Minibinder design against a bacterial DUF3090 family protein

A glycine lay in the middle of the site, on an exposed β-strand of the target, a bacterial DUF3090 family protein. Around it were a helix, the face of a sheet and several charged loops. The binder was a 67-residue minibinder. Every structure and binding outcome described here was predicted by computer, and none was measured.

Target sequence: MAEERDLGPLVHISAEALGQPGQRRFRLRAMNDRSESAVLWLEKEQLIALGEAIETVLKGEGYNYQRLPLDDREPEAVLPLDAFVEMRLAQLSMGLNREKRCIVLIAGDSQDPDAHDAATVMMEFDYRRGYELRGQISAVVAAGRPPCPLCTGPMDPEGHVCVKTNGHHPH

Starting binder sequence: NQEIEVYALQLFEDENGERIIMPKHISFEVDSDDGEISREEFIKEVKKRAKKLFREILKEFRRLLRQ

Folding the sequences together gives this model.
Amino acid sequence: MAEERDLGPLVHISAEALGQPGQRRFRLRAMNDRSESAVLWLEKEQLIALGEAIETVLKGEGYNYQRLPLDDREPEAVLPLDAFVEMRLAQLSMGLNREKRCIVLIAGDSQDPDAHDAATVMMEFDYRRGYELRGQISAVVAAGRPPCPLCTGPMDPEGHVCVKTNGHHPH
Amino acid sequence: NQEIEVYALQLFEDENGERIIMPKHISFEVDSDDGEISREEFIKEVKKRAKKLFREILKEFRRLLRQ
């Protein structure tokens, strides 16, 4: 039925938005070094709250990390088609381990903290991945607008004036 | 001693279908030999405190529904 799974340290974690503006679905995708992956579906508000929590804890830790391009890091992992765990997120916990400089996430699919059959998945990642995830969340939330097909730039909430479309209304 | 921070994030849907997020957070210290806590002990403490926070969140949400 339900079970507890520990992915341990991640080699990949990302935030994604799928679908049309106004009907977007959001998910986190995570994978460890054994190709075990998780897909966690969540609401926009939960994703925003996660990004804010990460930013808060990293600022408290003397947040002076420079953002590194993904190309200068470990090769991006190929995510398997089938998730090891897939759930709709109801409860999300985040723990900050200052000594090991990592963030632990514990995701659960029940709103009842005492549920006997709730599924949970645990994962951890270092501060750098946390910082990058926070930035990704901000970008995904802001880019609830699609990229402009002509200039590939993200469109602002107020709209986007693309030099190639001569002032067409935002998409 | 080692200081640990725990955040608990839970989403509720009210009677109108409006989404309400109720984040809570706590900082606490754990006794440890040489100031080091194992990953297993850390996760256990996070789970314990997160469960307490979720109970507080649920209680607060029920109180808001009565208003």

In the starting model, binder residues Glu5, Tyr7 and Leu9 formed backbone hydrogen bonds with the target's Leu96, Met94 and Leu92, extending its sheet. The binder's helix lay across that sheet, over the glycine, Gly95. Each step mutated the current lead, meaning the best design up to that point.

Step 1 made Phe42Ile in the binder's helix, and computed binding went down sharply. The phenylalanine had rested against the target's Gly95, Leu96, Asn97 and Val104, whereas isoleucine reached only Asn97. Glycine has no side chain and leaves room on a sheet's surface, which a broad ring probably filled better than a short, branched side chain could.

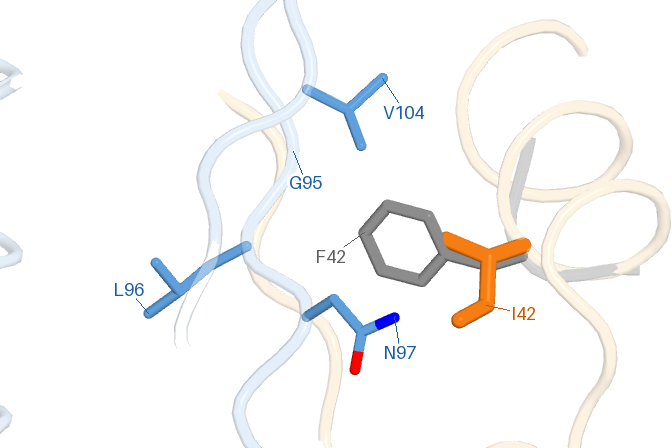
Phe42Ile, with the old side chain in gray, the new one in orange, and target residues Gly95, Leu96, Asn97 and Val104 in blue. In every panel, a dashed line is a polar contact in that particular model; the discussion ignores those that don't recur across predictions.

Step 2 combined Ala50Ile and Phe54Leu, further along the helix, and the design was far less likely to bind, by the model. Isoleucine settled against the target's Ser93, which alanine had only grazed. Leucine kept the phenylalanine's contact with target Pro113 but lost Gln91, and binder Val46 came away from target Gly95. Added bulk at position 50 may have lifted the helix, or the ring at 54 may have been missed; the two effects could not be separated.

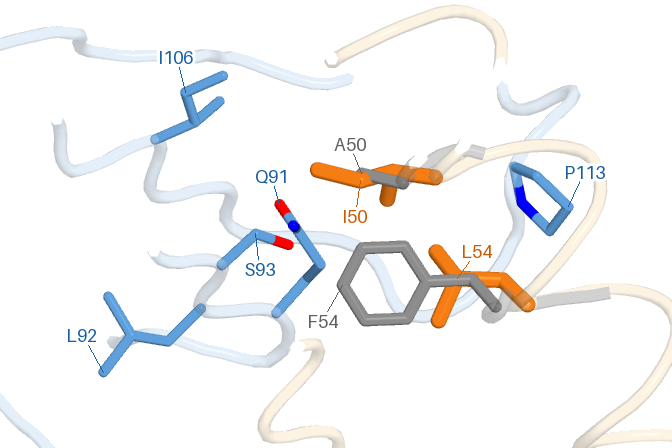
Ala50Ile and Phe54Leu beside target Gln91, Leu92, Ser93, Ile106 and Pro113.

With Ile43Thr in step 3, computed binding went down. This helix isoleucine had sat at the fringe of the target's Asp6, Val104 and Met122, and threonine made firmer contact with Met122. Elsewhere, binder Glu36 lost its salt bridge to target Lys100, and binder Ile21 shifted from target Ala49 to Glu45. The local contacts did not explain the decline, though threonine's poorer fit in helices may have contributed.

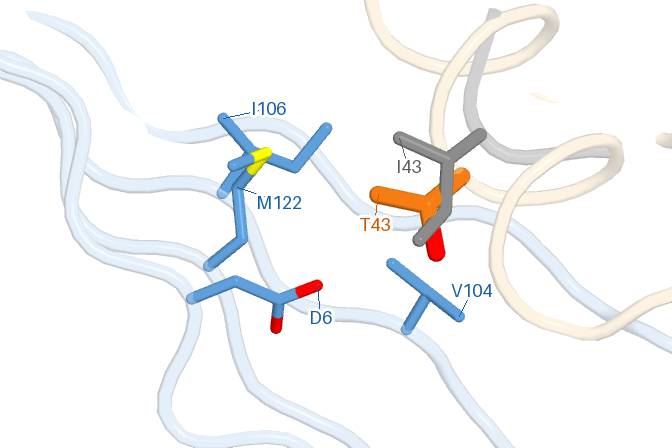
Ile43Thr with target Asp6, Val104, Ile106 and Met122.

Step 4, Arg19Lys in the binder's second strand, left computed binding about level. Lysine lay against the target's Glu43 and Glu45 as arginine had, but without the salt bridge to Glu43. That bridge therefore seemed to contribute little, and the mutation was not kept.

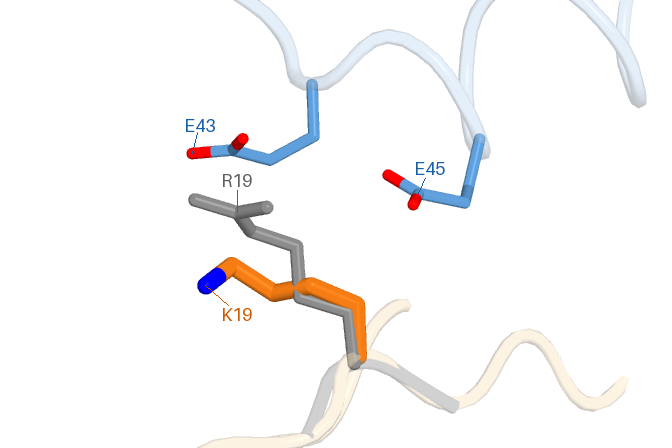
Arg19Lys next to target Glu43 and Glu45.

In step 5, Glu36Asp shortened an acidic side chain in a binder loop and made no appreciable difference to predicted binding. Aspartate preserved both the salt bridge with target Lys100 and the close approach to the like-charged Glu99. A hydrogen bond from binder Gln2 to target Glu99 disappeared at no evident cost. The starting design remained the current lead.

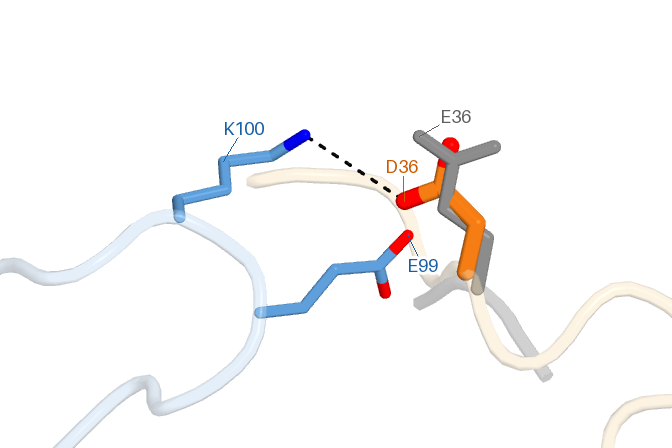
Glu36Asp near target Glu99 and Lys100.

Step 6 put Leu11Glu and Phe12Glu into the first strand, and the model found binding less likely. Leucine had leaned on the target's Glu43 and Gln46. Glutamate gave up that packing for a salt bridge with target Arg88, while its backbone still bonded to Gln111. Position 12 only brushed target Gln111 before and after. An exposed charge pair may have been a poor exchange for leucine's packing, although removing the phenylalanine could also have unsettled the strand.

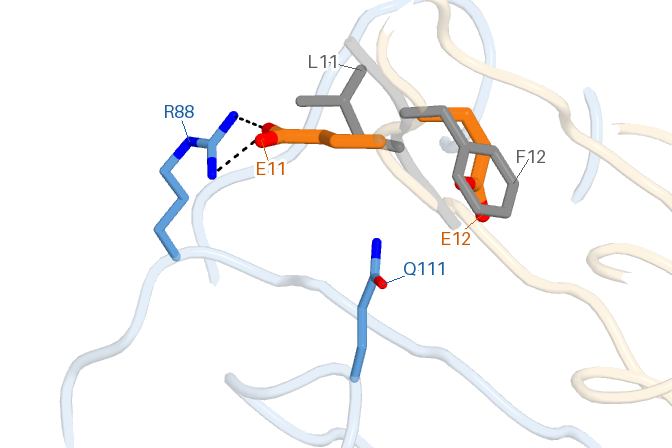
Leu11Glu and Phe12Glu with target Arg88 and Gln111, the old binder overlaid on the new pose.

Step 7 paired Ile21Met in the second strand with Ile37Leu in a loop, and computed binding went up. Methionine held the isoleucine's contacts with Gln46 and Ala49 on the target's helix and extended to Glu45. Position 37 stayed marginal, skimming target Lys100 instead of Glu99. A longer, more flexible side chain at 21 plausibly followed the helix surface better, but neither mutation was tested alone. Both were carried forward in the current lead.

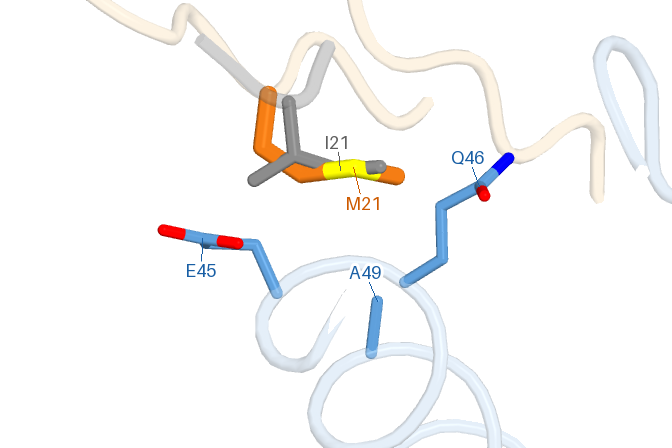
Ile21Met against target Glu45, Gln46 and Ala49.

Step 8 introduced Glu3Trp in the first strand and Leu37Tyr in the loop, which together lowered computed binding. Tryptophan lay against the target's Arg98 where glutamate had formed a salt bridge, and tyrosine hardly reached target Glu99. Binder Glu5 also lost its own bridge to Arg98 and its packing on target Leu96, while binder Met21 left target Ala49. Depriving Arg98 of its acidic partners was one possible cause, though the tyrosine's share was unknown.

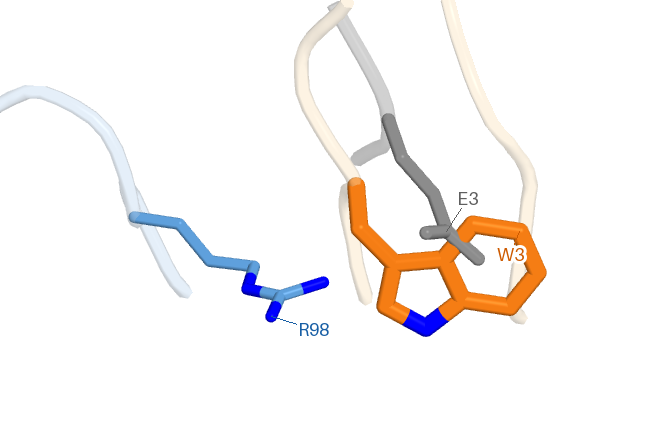
Glu3Trp beside target Arg98.

After Lys47Asn in step 9, the design was less likely to bind, by the model. This helix lysine had stretched over the target's Ile106 and Met122 and paired its charge with Glu4. Asparagine retained only Ile106. A long hydrocarbon stem with a positive tip appeared to suit this nonpolar patch bordered by an acid, and a short, neutral amide offered neither feature.

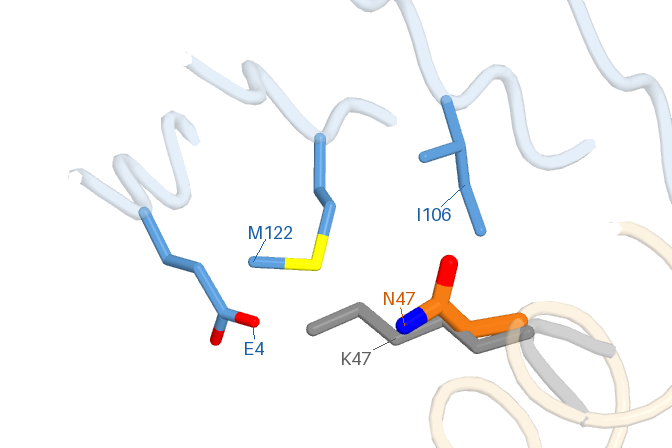
Lys47Asn with target Glu4, Ile106 and Met122.

Step 10 made Lys51Trp, one helical turn further on, and computed binding fell. Lysine had touched the target's Pro113 and Asp114 and formed a salt bridge with the latter. Tryptophan stayed on Pro113 but offered Asp114 only a hydrogen bond, and binder Gln10 rearranged, losing its packing on target Gln91. The missing charge or the ring's bulk may have been responsible.

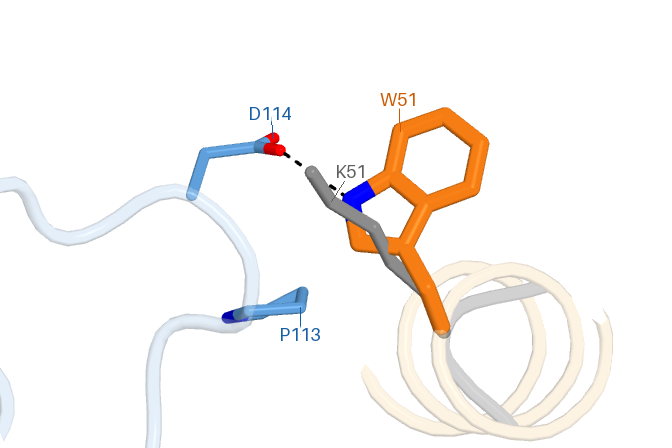
Lys51Trp near target Pro113 and Asp114.

Step 11 repeated Arg19Lys, now on the current lead from step 7, and predicted binding was again essentially unchanged. Here arginine had formed salt bridges with the target's Glu43 and Glu45, while lysine merely touched Glu43. Such bridges often add little when water competes for the charges, which may have been the case here. Arginine was retained.

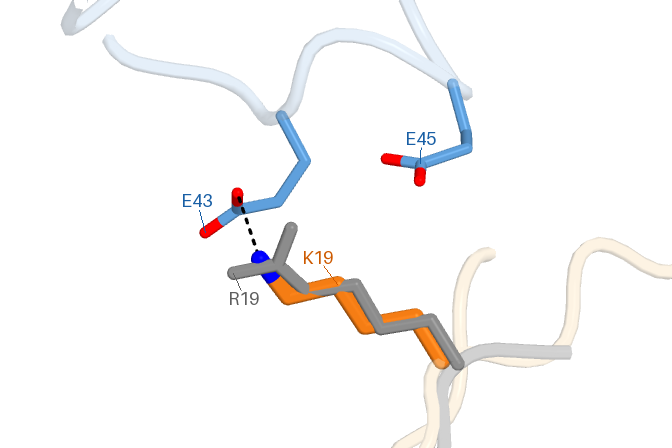
Arg19Lys alongside target Glu43 and Glu45.

Under Glu3Asp in step 12, computed binding held steady, and the current lead stayed as it was. The shorter acid lost the salt bridge and scarcely reached the target's Arg98, but binder Glu5 kept its bridge to that arginine. This suggested that the decline in step 8 had involved more than the loss of the charge pair at position 3.

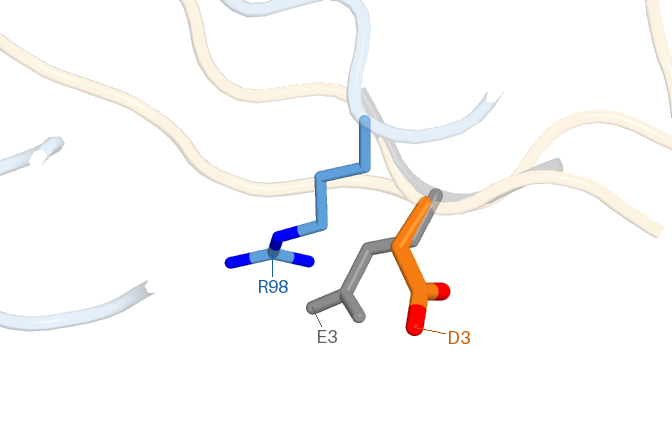
Glu3Asp facing target Arg98.

Step 13 brought together Arg19Pro and Leu37Gln, and computed binding went down. Proline touched the target's Glu45 but formed no salt bridges, and the backbone at position 37 gained a hydrogen bond to target Glu99. Since lysine had shed the same bridges harmlessly, a likelier cause was proline itself, whose constrained backbone lacks an amide hydrogen and fits strands poorly. A contribution from the glutamine could not be excluded.

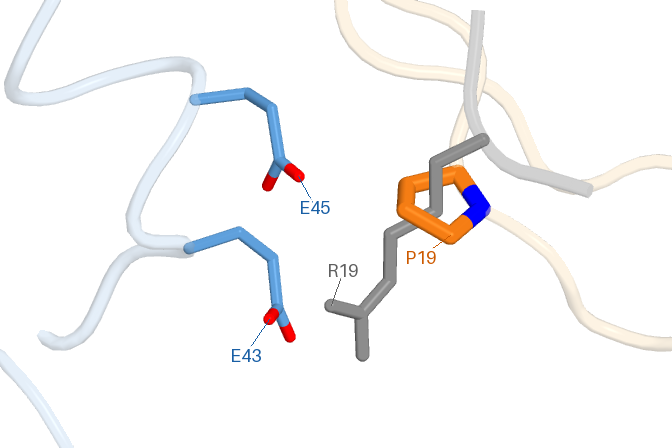
Arg19Pro with target Glu43 and Glu45.

Arg19His, in step 14, gave a design about as likely to bind as the current lead, by the model. Histidine replaced the salt bridges with packing on the target's Glu43 and Glu45 and a hydrogen bond to Glu45. A full positive charge seemed unnecessary here, and the mutation was not adopted.

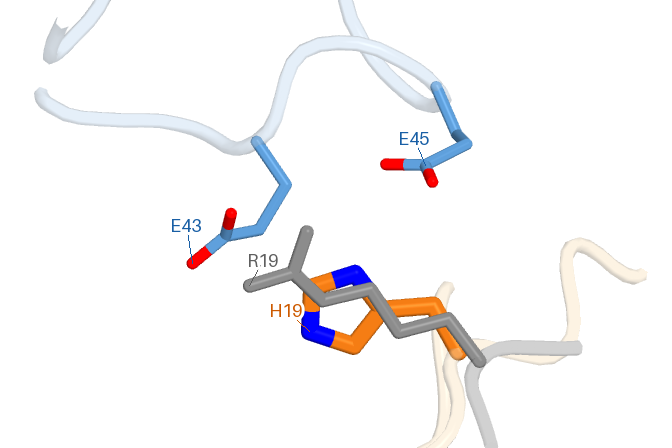
Arg19His beside target Glu43 and Glu45.

Step 15 made Phe42Thr, and computed binding dropped steeply. Threonine touched the target's Asn97 and hydrogen-bonded to it, but the ring's contacts with Gly95, Leu96 and Val104 were gone. Nonpolar isoleucine had lost the same contacts with a similar result, so the ring's size and shape probably mattered more than hydrophobicity alone.

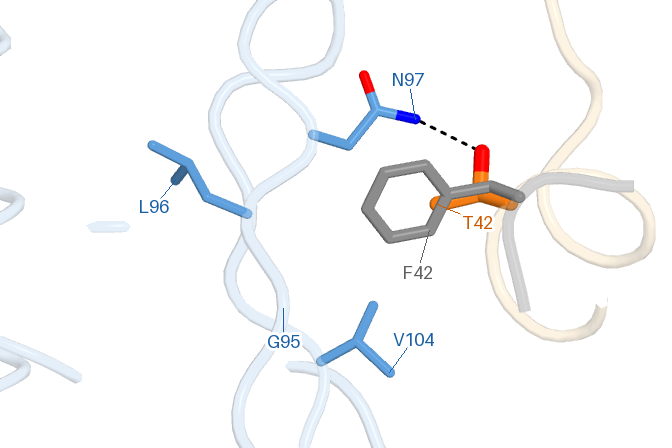
Phe42Thr over target Gly95, Leu96, Asn97 and Val104.

Step 16 made Tyr7Ile in the first strand, and the design became more likely to bind, by the model. Isoleucine kept the backbone pairing with target Met94 and the packing on Ala53 and Met94, though it no longer reached Val57. Binder Gln10 gained a hydrogen bond to target Gln111 and binder Phe54 gained contact with target Ser93, while binder Met21 lost target Glu45. Isoleucine favors strand geometry and may have let the binder seat better. The mutation joined the current lead.

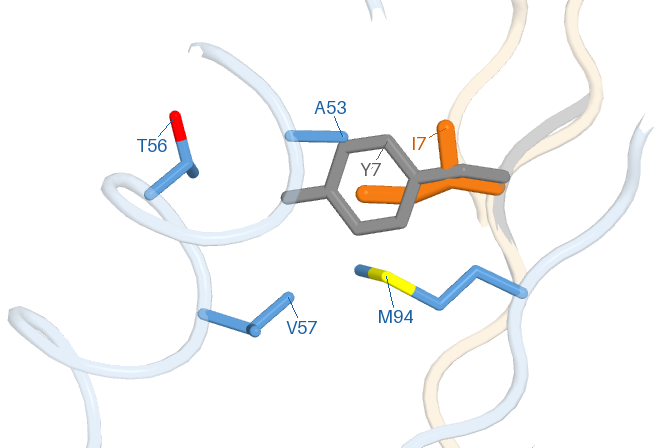
Tyr7Ile among target Ala53, Thr56, Val57 and Met94.

Step 17 combined Phe54Arg and Arg55Lys in the helix, and computed binding went down by a wide margin. Arginine at 54 still touched the target's Gln91 and Pro113 and bonded to the backbone of Ser110, but lost the ring's contacts with Leu92 and Ser93. Binder Gln10 also lost its hydrogen bonds to target Gln91 and Gln111. Lysine at 55 reproduced the old packing on target Pro113 and the bridge to Asp114, which pointed toward position 54 as the cause without proving it.

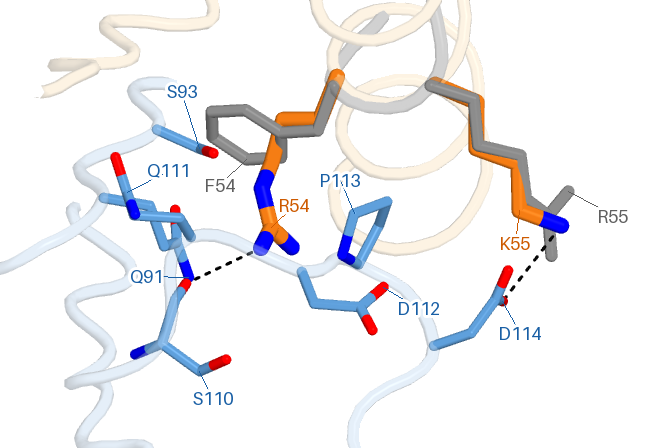
Phe54Arg and Arg55Lys with target Gln91, Ser93 and the stretch from Ser110 to Asp114.

The best design overall came from step 16 and carried Tyr7Ile, Ile21Met and Ile37Leu. Its computed binding was far above that of the starting design, and its interface was predicted with confidence.

Final binder sequence: NQEIEVIALQLFEDENGERIMMPKHISFEVDSDDGELSREEFIKEVKKRAKKLFREILKEFRRLLRQ

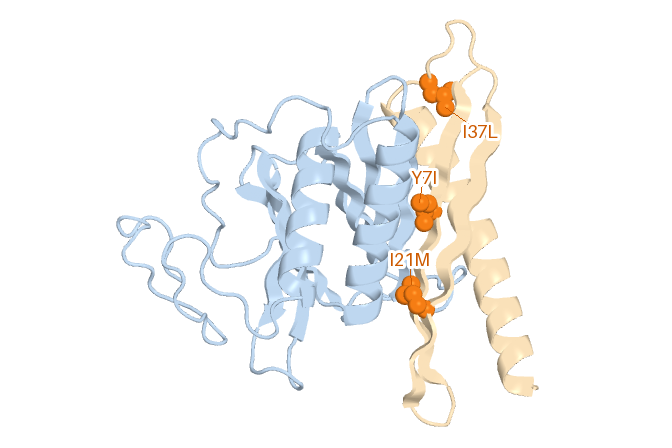
The final complex, with the target in pale blue, the binder in pale orange and the side chains that differ from the start as orange spheres.

The predictions favored a binder strand paired with the target's Leu92, Met94 and Leu96, with isoleucine preferred to tyrosine at position 7 and Leu9 also facing the target's helix. Methionine at 21 and leucine at 37 were favored as a pair. On the binder's helix, the clearest preference was for phenylalanine at 42, over target Gly95. Phenylalanine at 54, between target Gln91 and Pro113, also appeared important, though it was only changed alongside other residues. Lysines at 47 and 51 suited nonpolar surfaces next to target acids.

The model tolerated lysine or histidine at binder position 19 and aspartate at 3 or 36, without gain. It argued against short, branched side chains at 42, threonine at 43, asparagine at 47 and tryptophan at 51. On the weaker evidence of paired mutations, it also disfavored replacing the ring at 54, placing acids at 11 and 12, putting proline in the second strand, and leaving the target's Arg98 without an acidic partner.